A nanobody against a RelE/StbE family toxin

The surface we are looking at belongs to a bacterial addiction module toxin of the RelE/StbE family. Our nanobody covers its opening strand and the helices that follow, where hydrophobic side chains lie alongside charged ones.

Here is the target: MKYTITYTKAFKKDFKKLSPKDQEHTLEILTRLANGESLEPKYKDHALKGEYANCRDCHIRPDLVLIYRYNDDFLELVAMRISSHSEVF

And here is the starting binder: QVQLVETGGGLVQPGGSLRLSCTASGFTFGRPVMHWVRQAPGKGLEWLSGIYSDGGDTYYADSVKGRFTISRDNAKNTLYLQMNSLQPDDTAVYFCAKLKVNMDIQGQYYWGQGTQVTVSS

Co-folded model of the target and the binder:
Amino acid sequence: MKYTITYTKAFKKDFKKLSPKDQEHTLEILTRLANGESLEPKYKDHALKGEYANCRDCHIRPDLVLIYRYNDDFLELVAMRISSHSEVF
Amino acid sequence: QVQLVETGGGLVQPGGSLRLSCTASGFTFGRPVMHWVRQAPGKGLEWLSGIYSDGGDTYYADSVKGRFTISRDNAKNTLYLQMNSLQPDDTAVYFCAKLKVNMDIQGQYYWGQGTQVTVSS
Repeated sequence: MKYTITYTKAFKKDFKKLSPKDQEHTLEILTRLANGESLEPKYKDHALKGEYANCRDCHIRPDLVLIYRYNDDFLELVAMRISSHSEVF
Repeated sequence: QVQLVETGGGLVQPGGSLRLSCTASGFTFGRPVMHWVRQAPGKGLEWLSGIYSDGGDTYYADSVKGRFTISRDNAKNTLYLQMNSLQPDDTAVYFCAKLKVNMDIQGQYYWGQGTQVTVSS
């Protein structure tokens, strides 16, 4: 993979709450992002502003949001949060 | 245990078609994204296609887009790959694959034994 995935403590806590299906889908998307792939439009992958400057938002499904960031200096993808939109923001 | 068994390979002439099948057991088949990959002689693995569990959502490598069609029948625990307009450089062992769901093991997949596809005149 182009990037190594790092998981924050908050992400790990979020991830444990997900259904097995959502966990599998989330890890699939993280793997694609770590390979440097672009996602299909339905995932609405985009840069964030404000509190989450330098992070990106991706919708695993309409109300399941992955917050992540690239750290190019260390070839790292940091998985920050995986939760509903209201719980993240 | 996760088992994936590929069938449907064989010898075909250029321009021909084949349909590969992958029968799955040892996991809830309707849950994961399923993938097809291939390995040509003396080469590394090439990812070909993926299909999402609940929809018709599919995605393809450029090398096979328009010629190959991935599908699944969750009631039969079976994944398919319809291959059309086959060319000699499609000669490979074809595998179905499923991602290992483990945060400590990044980018690792379960594979079947594979099925040989040979395209030769």

Every structure and effect I describe is computed, not measured. Numbering runs sequentially along each chain and follows no antibody scheme. All mutations are in the binder, mostly in its three recognition loops, CDR1 to CDR3. I compare each variant with the working design, meaning the best one so far.

We begin with Y52R+M103L. Y52, in CDR2, rests on target H25, and M103, in CDR3, lies against target Y7, F11 and F15. This variant is predicted to engage the target more strongly than the start does, and it becomes the working design. The binder shifts, R52 forms a salt bridge with target E28 despite the nearby positive charge of target R32, and L103 keeps the aromatic contacts while adding target K12. Either mutation could be responsible.

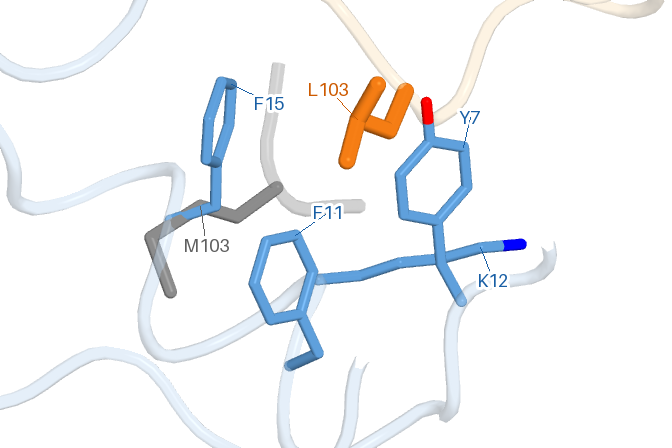
M103L beside target Y7, F11, K12 and F15, with the old binder laid onto the new pose, the old side chain gray, the new one orange and target residues blue. The close-ups each come from a single predicted structure, whose polar contacts are dashed; the text goes by what most predictions agree on, which may be fewer bonds.

Next is R31D+G107P. R31, in CDR1, touches target K21 and E24, while G107, in CDR3, has no steady partner. The way I see it, the pair is a large predicted gain for binding, and we carry both forward. In a shifted pose, D31 meets target P20 and K21, and P107 sits against target M1, I5 and T31. Binder H35 hydrogen bonds to target E28, and R52 to target H25 and Y43. An acid plausibly suits the neighboring lysine, and proline may add hydrophobic contact while stiffening the loop, but I can't divide the credit.

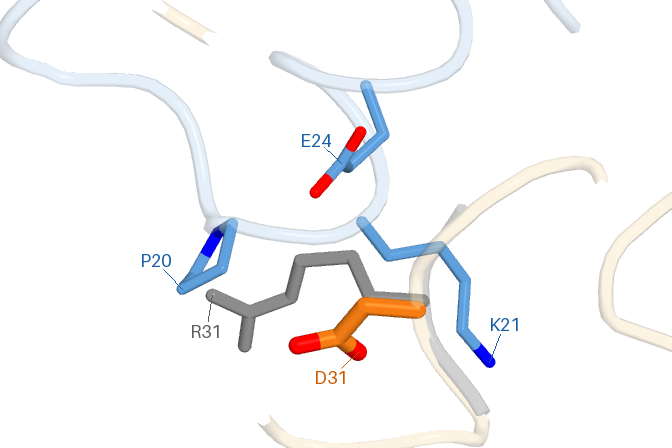
R31D with target P20, K21 and E24, the old binder laid onto the new pose.

In V101A+L103I, both mutations fall in CDR3. V101 touches target F15, E24 and L27, and L103 now touches target Y7, F11, K12, F15 and L27, which I'll call the aromatic patch. With these mutations, the modelled complex seems far more loosely bound. No reliable pose emerges, so I can only suspect that shrinking one side chain and reshaping the other spoils a hydrophobic fit.

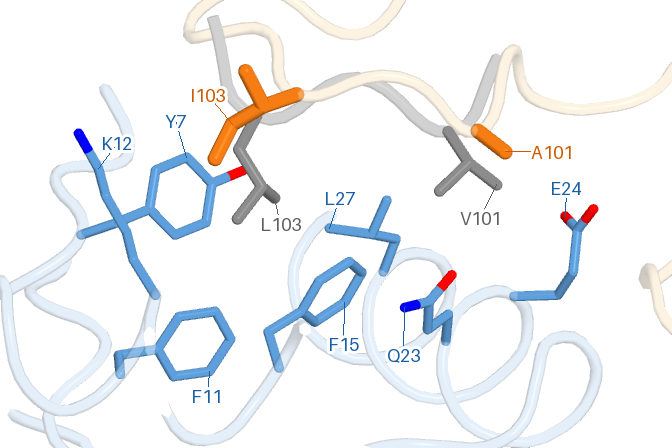
V101A+L103I laid onto the earlier pose, with target Y7, F11, K12, F15, Q23, E24 and L27.

Now take Y59I+L99H. Y59, in CDR2, grazes target R32, E40 and Y43, and L99, in CDR3, leans on target L27 and E28. The variant is predicted to engage far less strongly than the working design. The binder moves, I59 meets target E37, and H99 hydrogen bonds to target Y7, while H35 loses its bond to target E28. A polar ring may be a poor substitute for leucine here.

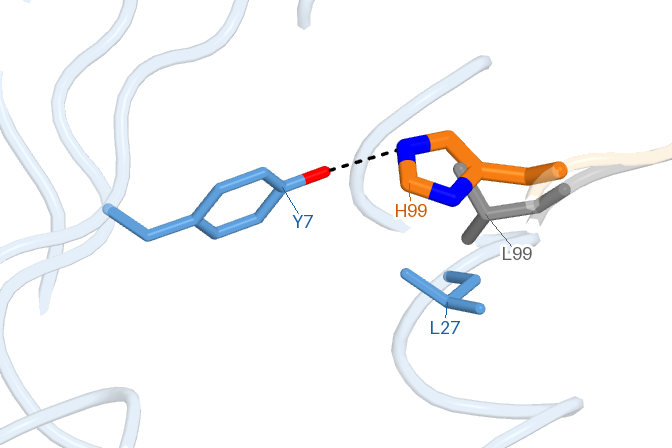
L99H with target Y7 and L27, the old binder laid onto the new pose.

L99Y+N102L+L103S works within CDR3, where L99 touches target L27 and E28, N102 brushes target L27, and L103 covers the aromatic patch. I read this as a large predicted loss for binding. The binder cannot be placed with confidence. Serine probably leaves the patch uncovered, and tyrosine may be too bulky.

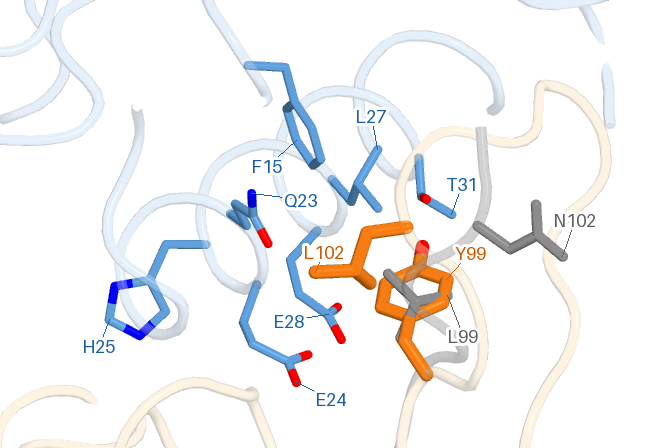
L99Y and N102L laid onto the earlier pose, with target F15, Q23, E24, H25, L27, E28 and T31.

D31K+D57W replaces two acids. D31 sits by target P20 and K21, and D57, in CDR2, forms a salt bridge with target K42. With this pair, the computed complex looks much looser, and its geometry is uncertain. My inference is that the target's lysines prefer negative partners.

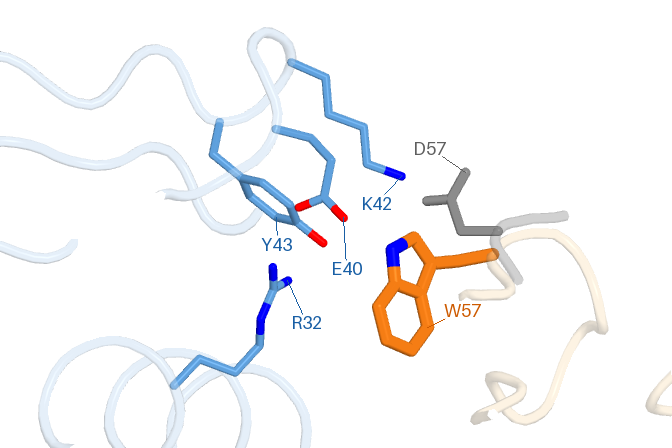
D57W with target R32, E40, K42 and Y43.

Consider V33A+L103I. V33, in CDR1, rests against target E28, and L103 against the aromatic patch. This variant is expected to hold the target far less strongly. The backbone of A33 hydrogen bonds to target E24, but both that position and H35 lose their contacts with target E28, and I103 misses target F11. Both sites may contribute.

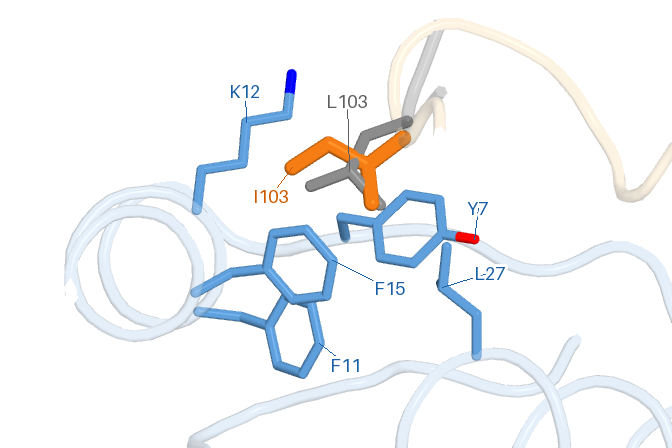
L103I with target Y7, F11, K12, F15 and L27.

P107T+Y109R takes us to the far end of CDR3. P107 lies on target M1, I5 and T31, and Y109 just reaches target E28 and T31. As I see it, the prediction is a large loss for binding. There is no trustworthy pose to inspect, though the loop may miss proline's rigidity.

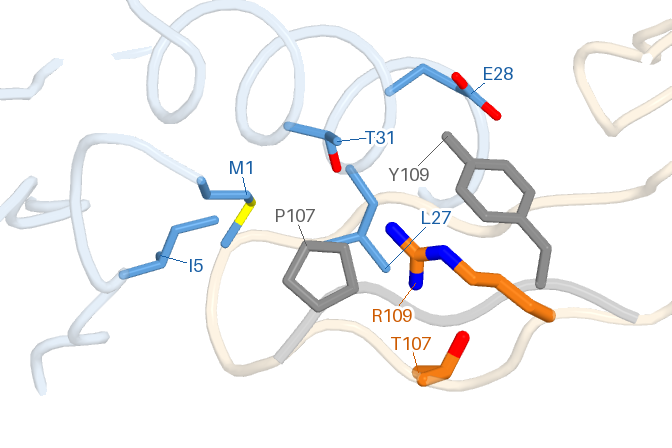
P107T+Y109R laid onto the earlier pose, with target M1, I5, L27, E28 and T31.

In CDR2 we have R52E+S53N. R52 hydrogen bonds to target H25 and Y43, close to the like charge of target K42, and S53 also bonds to H25. With these mutations, the modelled complex seems about as tightly bound, and the working design stays as it is. E52 keeps the bond to target Y43, and N53 touches target K21. That suggests neither a positive charge at 52 nor the bonds to H25 are essential.

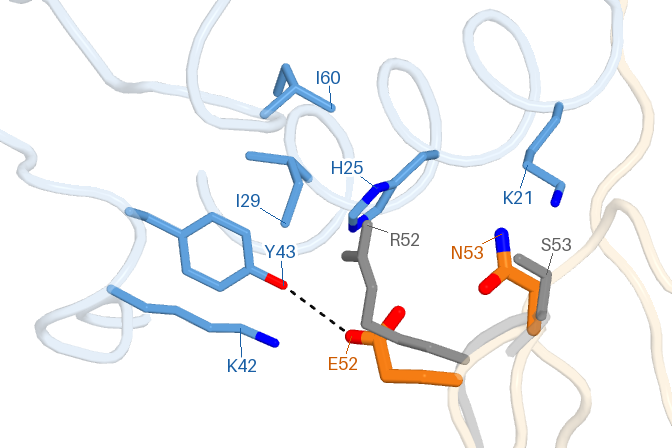
R52E+S53N with target K21, H25, I29, K42, Y43 and I60.

D57S+K98H involves two salt bridges, from D57 to target K42 and from K98, in CDR3, to target E24. The variant is predicted to engage much less strongly, and it finds no dependable pose. Probably at least one of those charge pairs matters, though I can't say which.

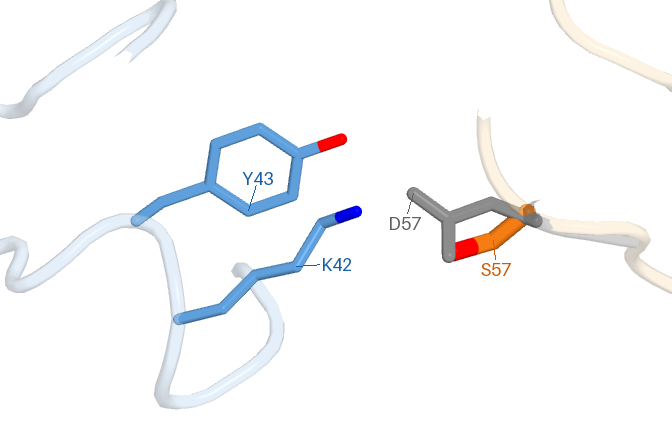
D57S laid onto the earlier pose, with target K42 and Y43.

In G30R+L103T, G30 of CDR1 skims target K21, and L103 sits on the aromatic patch. I'd call the result a large loss in predicted binding. With the pose unresolved, my guess is that threonine is too small and polar for the patch, or that K21 repels the arginine.

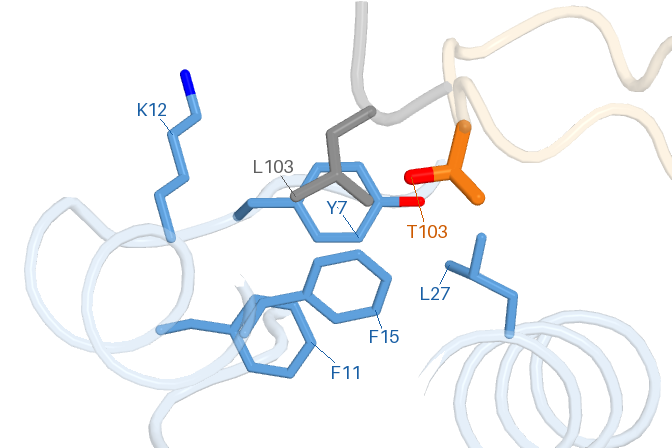
L103T laid onto the earlier pose, with target Y7, F11, K12, F15 and L27.

R52L+L103F changes the arginine bonded to target H25 and Y43, and the leucine on the aromatic patch. With both, the computed complex seems far more loosely bound, and no clear arrangement appears. Leucine cannot make those side-chain hydrogen bonds, and phenylalanine may crowd the patch despite being hydrophobic.

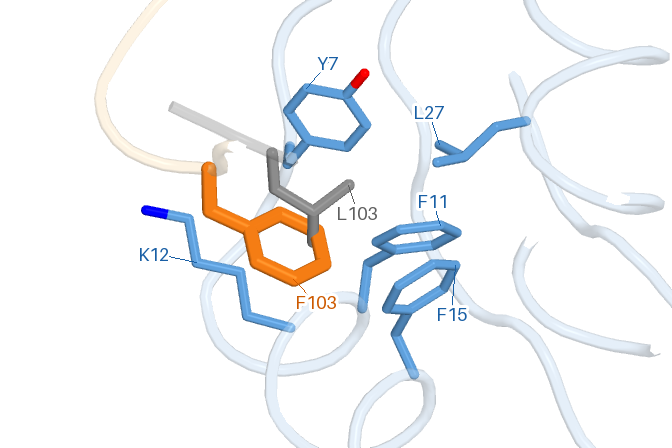
L103F with target Y7, F11, K12, F15 and L27.

Now P32H+Y59F+L103I. Binder P32, in CDR1, touches target E24, Y59 grazes target R32, E40 and Y43, and L103 covers the patch. This variant is expected to engage far less strongly. H32 hydrogen bonds to target E24, and F59 settles against target E28, R32 and Y43. But V33 and H35 lose their hold on target E28, and I103 loses target F11, which apparently outweighs the additions.

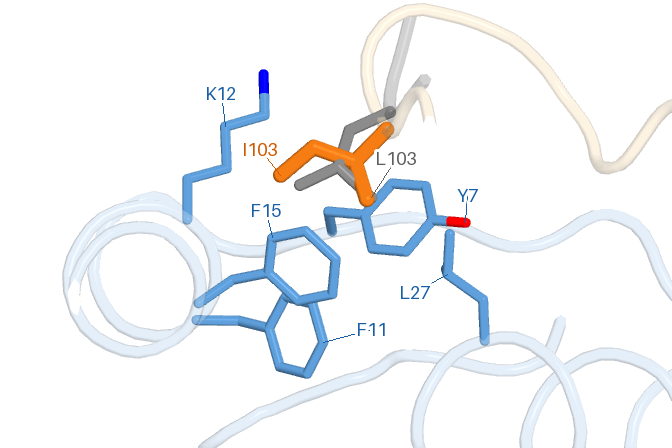
L103I with target Y7, F11, K12, F15 and L27.

Then comes G30A+R52Y+Y59N. G30 skims target K21, R52 bonds to target H25 and Y43 near target K42, and Y59 lightly touches target R32, E40 and Y43. The way I see it, this is a predicted gain for binding, and all three mutations enter the working design. Y52, the starting residue, now bonds to target Y43. A30 has no steady contact, and N59 only brushes target E40. Relief of repulsion from K42 is conceivable, but R52E+S53N removes that charge without a gain, so the contacts don't really explain it.

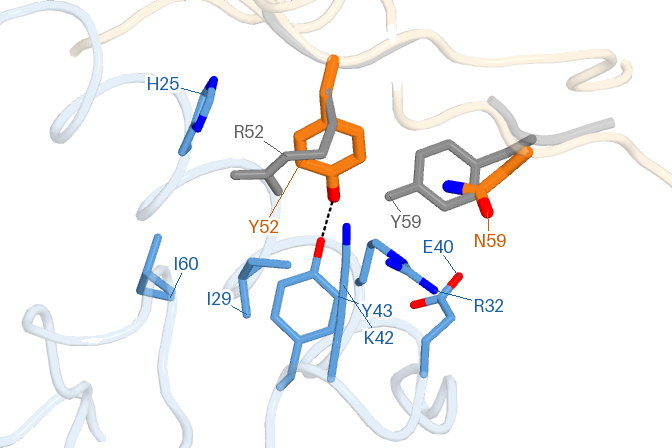
R52Y and Y59N with target H25, I29, R32, E40, K42, Y43 and I60.

In P32R+L99H+K100M, P32 rests on target E24, L99 on target L27 and E28, and its neighbor K100 just reaches target L27. With this trio, the modelled complex seems much more loosely bound. The new arginine forms a salt bridge with target E24, H99 touches target L27, E28 and T31, and M100 stays marginal. Meanwhile D31 loses target P20, S53 loses target H25, and L103 loses target L27. The replacements may be unsettling the surrounding fit.

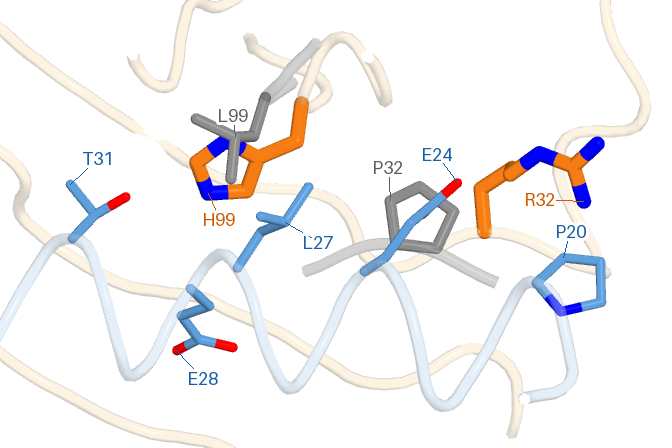
L99H and P32R with target P20, E24, L27, E28 and T31.

Take P32H+L103I+Q106P. P32 touches target E24 and L103 the patch, while Q106, in CDR3, lies against target M1 and T4 and hydrogen bonds to the backbone of target I5. The variant is predicted to engage far less strongly, with no reliable pose. Proline may break that link to the strand, on top of any cost from the other two mutations.

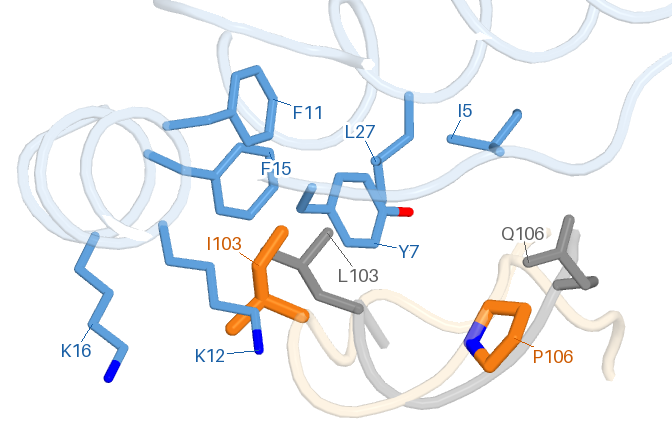
L103I and Q106P with target I5, Y7, F11, K12, F15, K16 and L27.

In N59F+L103I, N59 brushes target E40 and L103 covers the aromatic patch. I read this as a predicted loss for binding. F59 finds no steady partner, and I103 touches all of the patch except target F11. Isoleucine branches closer to the backbone than leucine, which may deny it that contact, although F59 could share the blame.

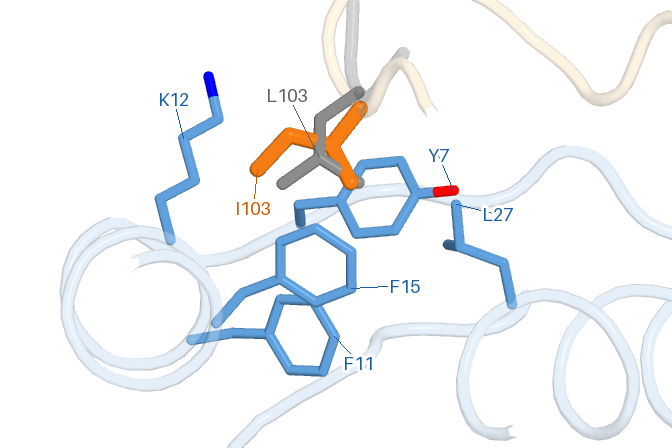
L103I with target Y7, F11, K12, F15 and L27.

Y52F+P107T alters the tyrosine bonded to target Y43 and the proline lying on target M1, I5 and T31. With these, the computed complex seems far more loosely bound, and its pose is uncertain. The missing hydroxyl could matter, as could the missing proline ring.

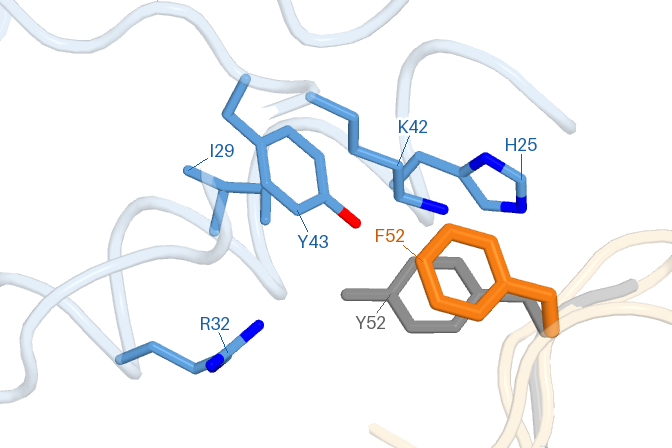
Y52F laid onto the earlier pose, with target H25, I29, R32, K42 and Y43.

The best design overall is therefore G30A+R31D+Y59N+M103L+G107P. It has a confidently modelled interface and is predicted to bind far better than the start.

Here is its sequence: QVQLVETGGGLVQPGGSLRLSCTASGFTFADPVMHWVRQAPGKGLEWLSGIYSDGGDTNYADSVKGRFTISRDNAKNTLYLQMNSLQPDDTAVYFCAKLKVNLDIQPQYYWGQGTQVTVSS

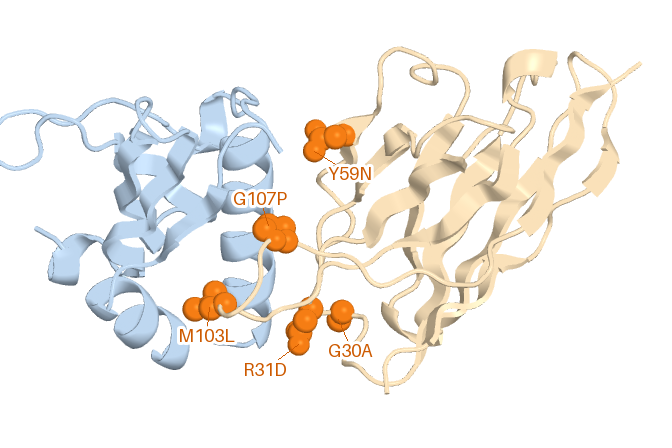
The whole final complex, with the target pale blue, the binder pale orange and side chains that differ from the start as orange spheres.

So what does this target want? Because the mutations come in groups, each preference is an inference. The predictions favor a hydrophobic CDR3, with leucine at 103 on the aromatic patch, L99 and V101 around target L27, and Q106 and P107 along the target's opening strand. Around that core they favor complementary charges: D31 near target K21, D57 with target K42, and K98 with target E24. They also favor compact P32 and V33 against target E24 and E28, H35 bonded to E28, and a side chain at 52 that can hydrogen bond to target Y43.

The predictions argue against isoleucine, phenylalanine or small polar residues at 103, polar rings at 99, threonine at 107, and giving up the charge pairs. Above all, they discourage adding a new contact at the expense of the fit around it.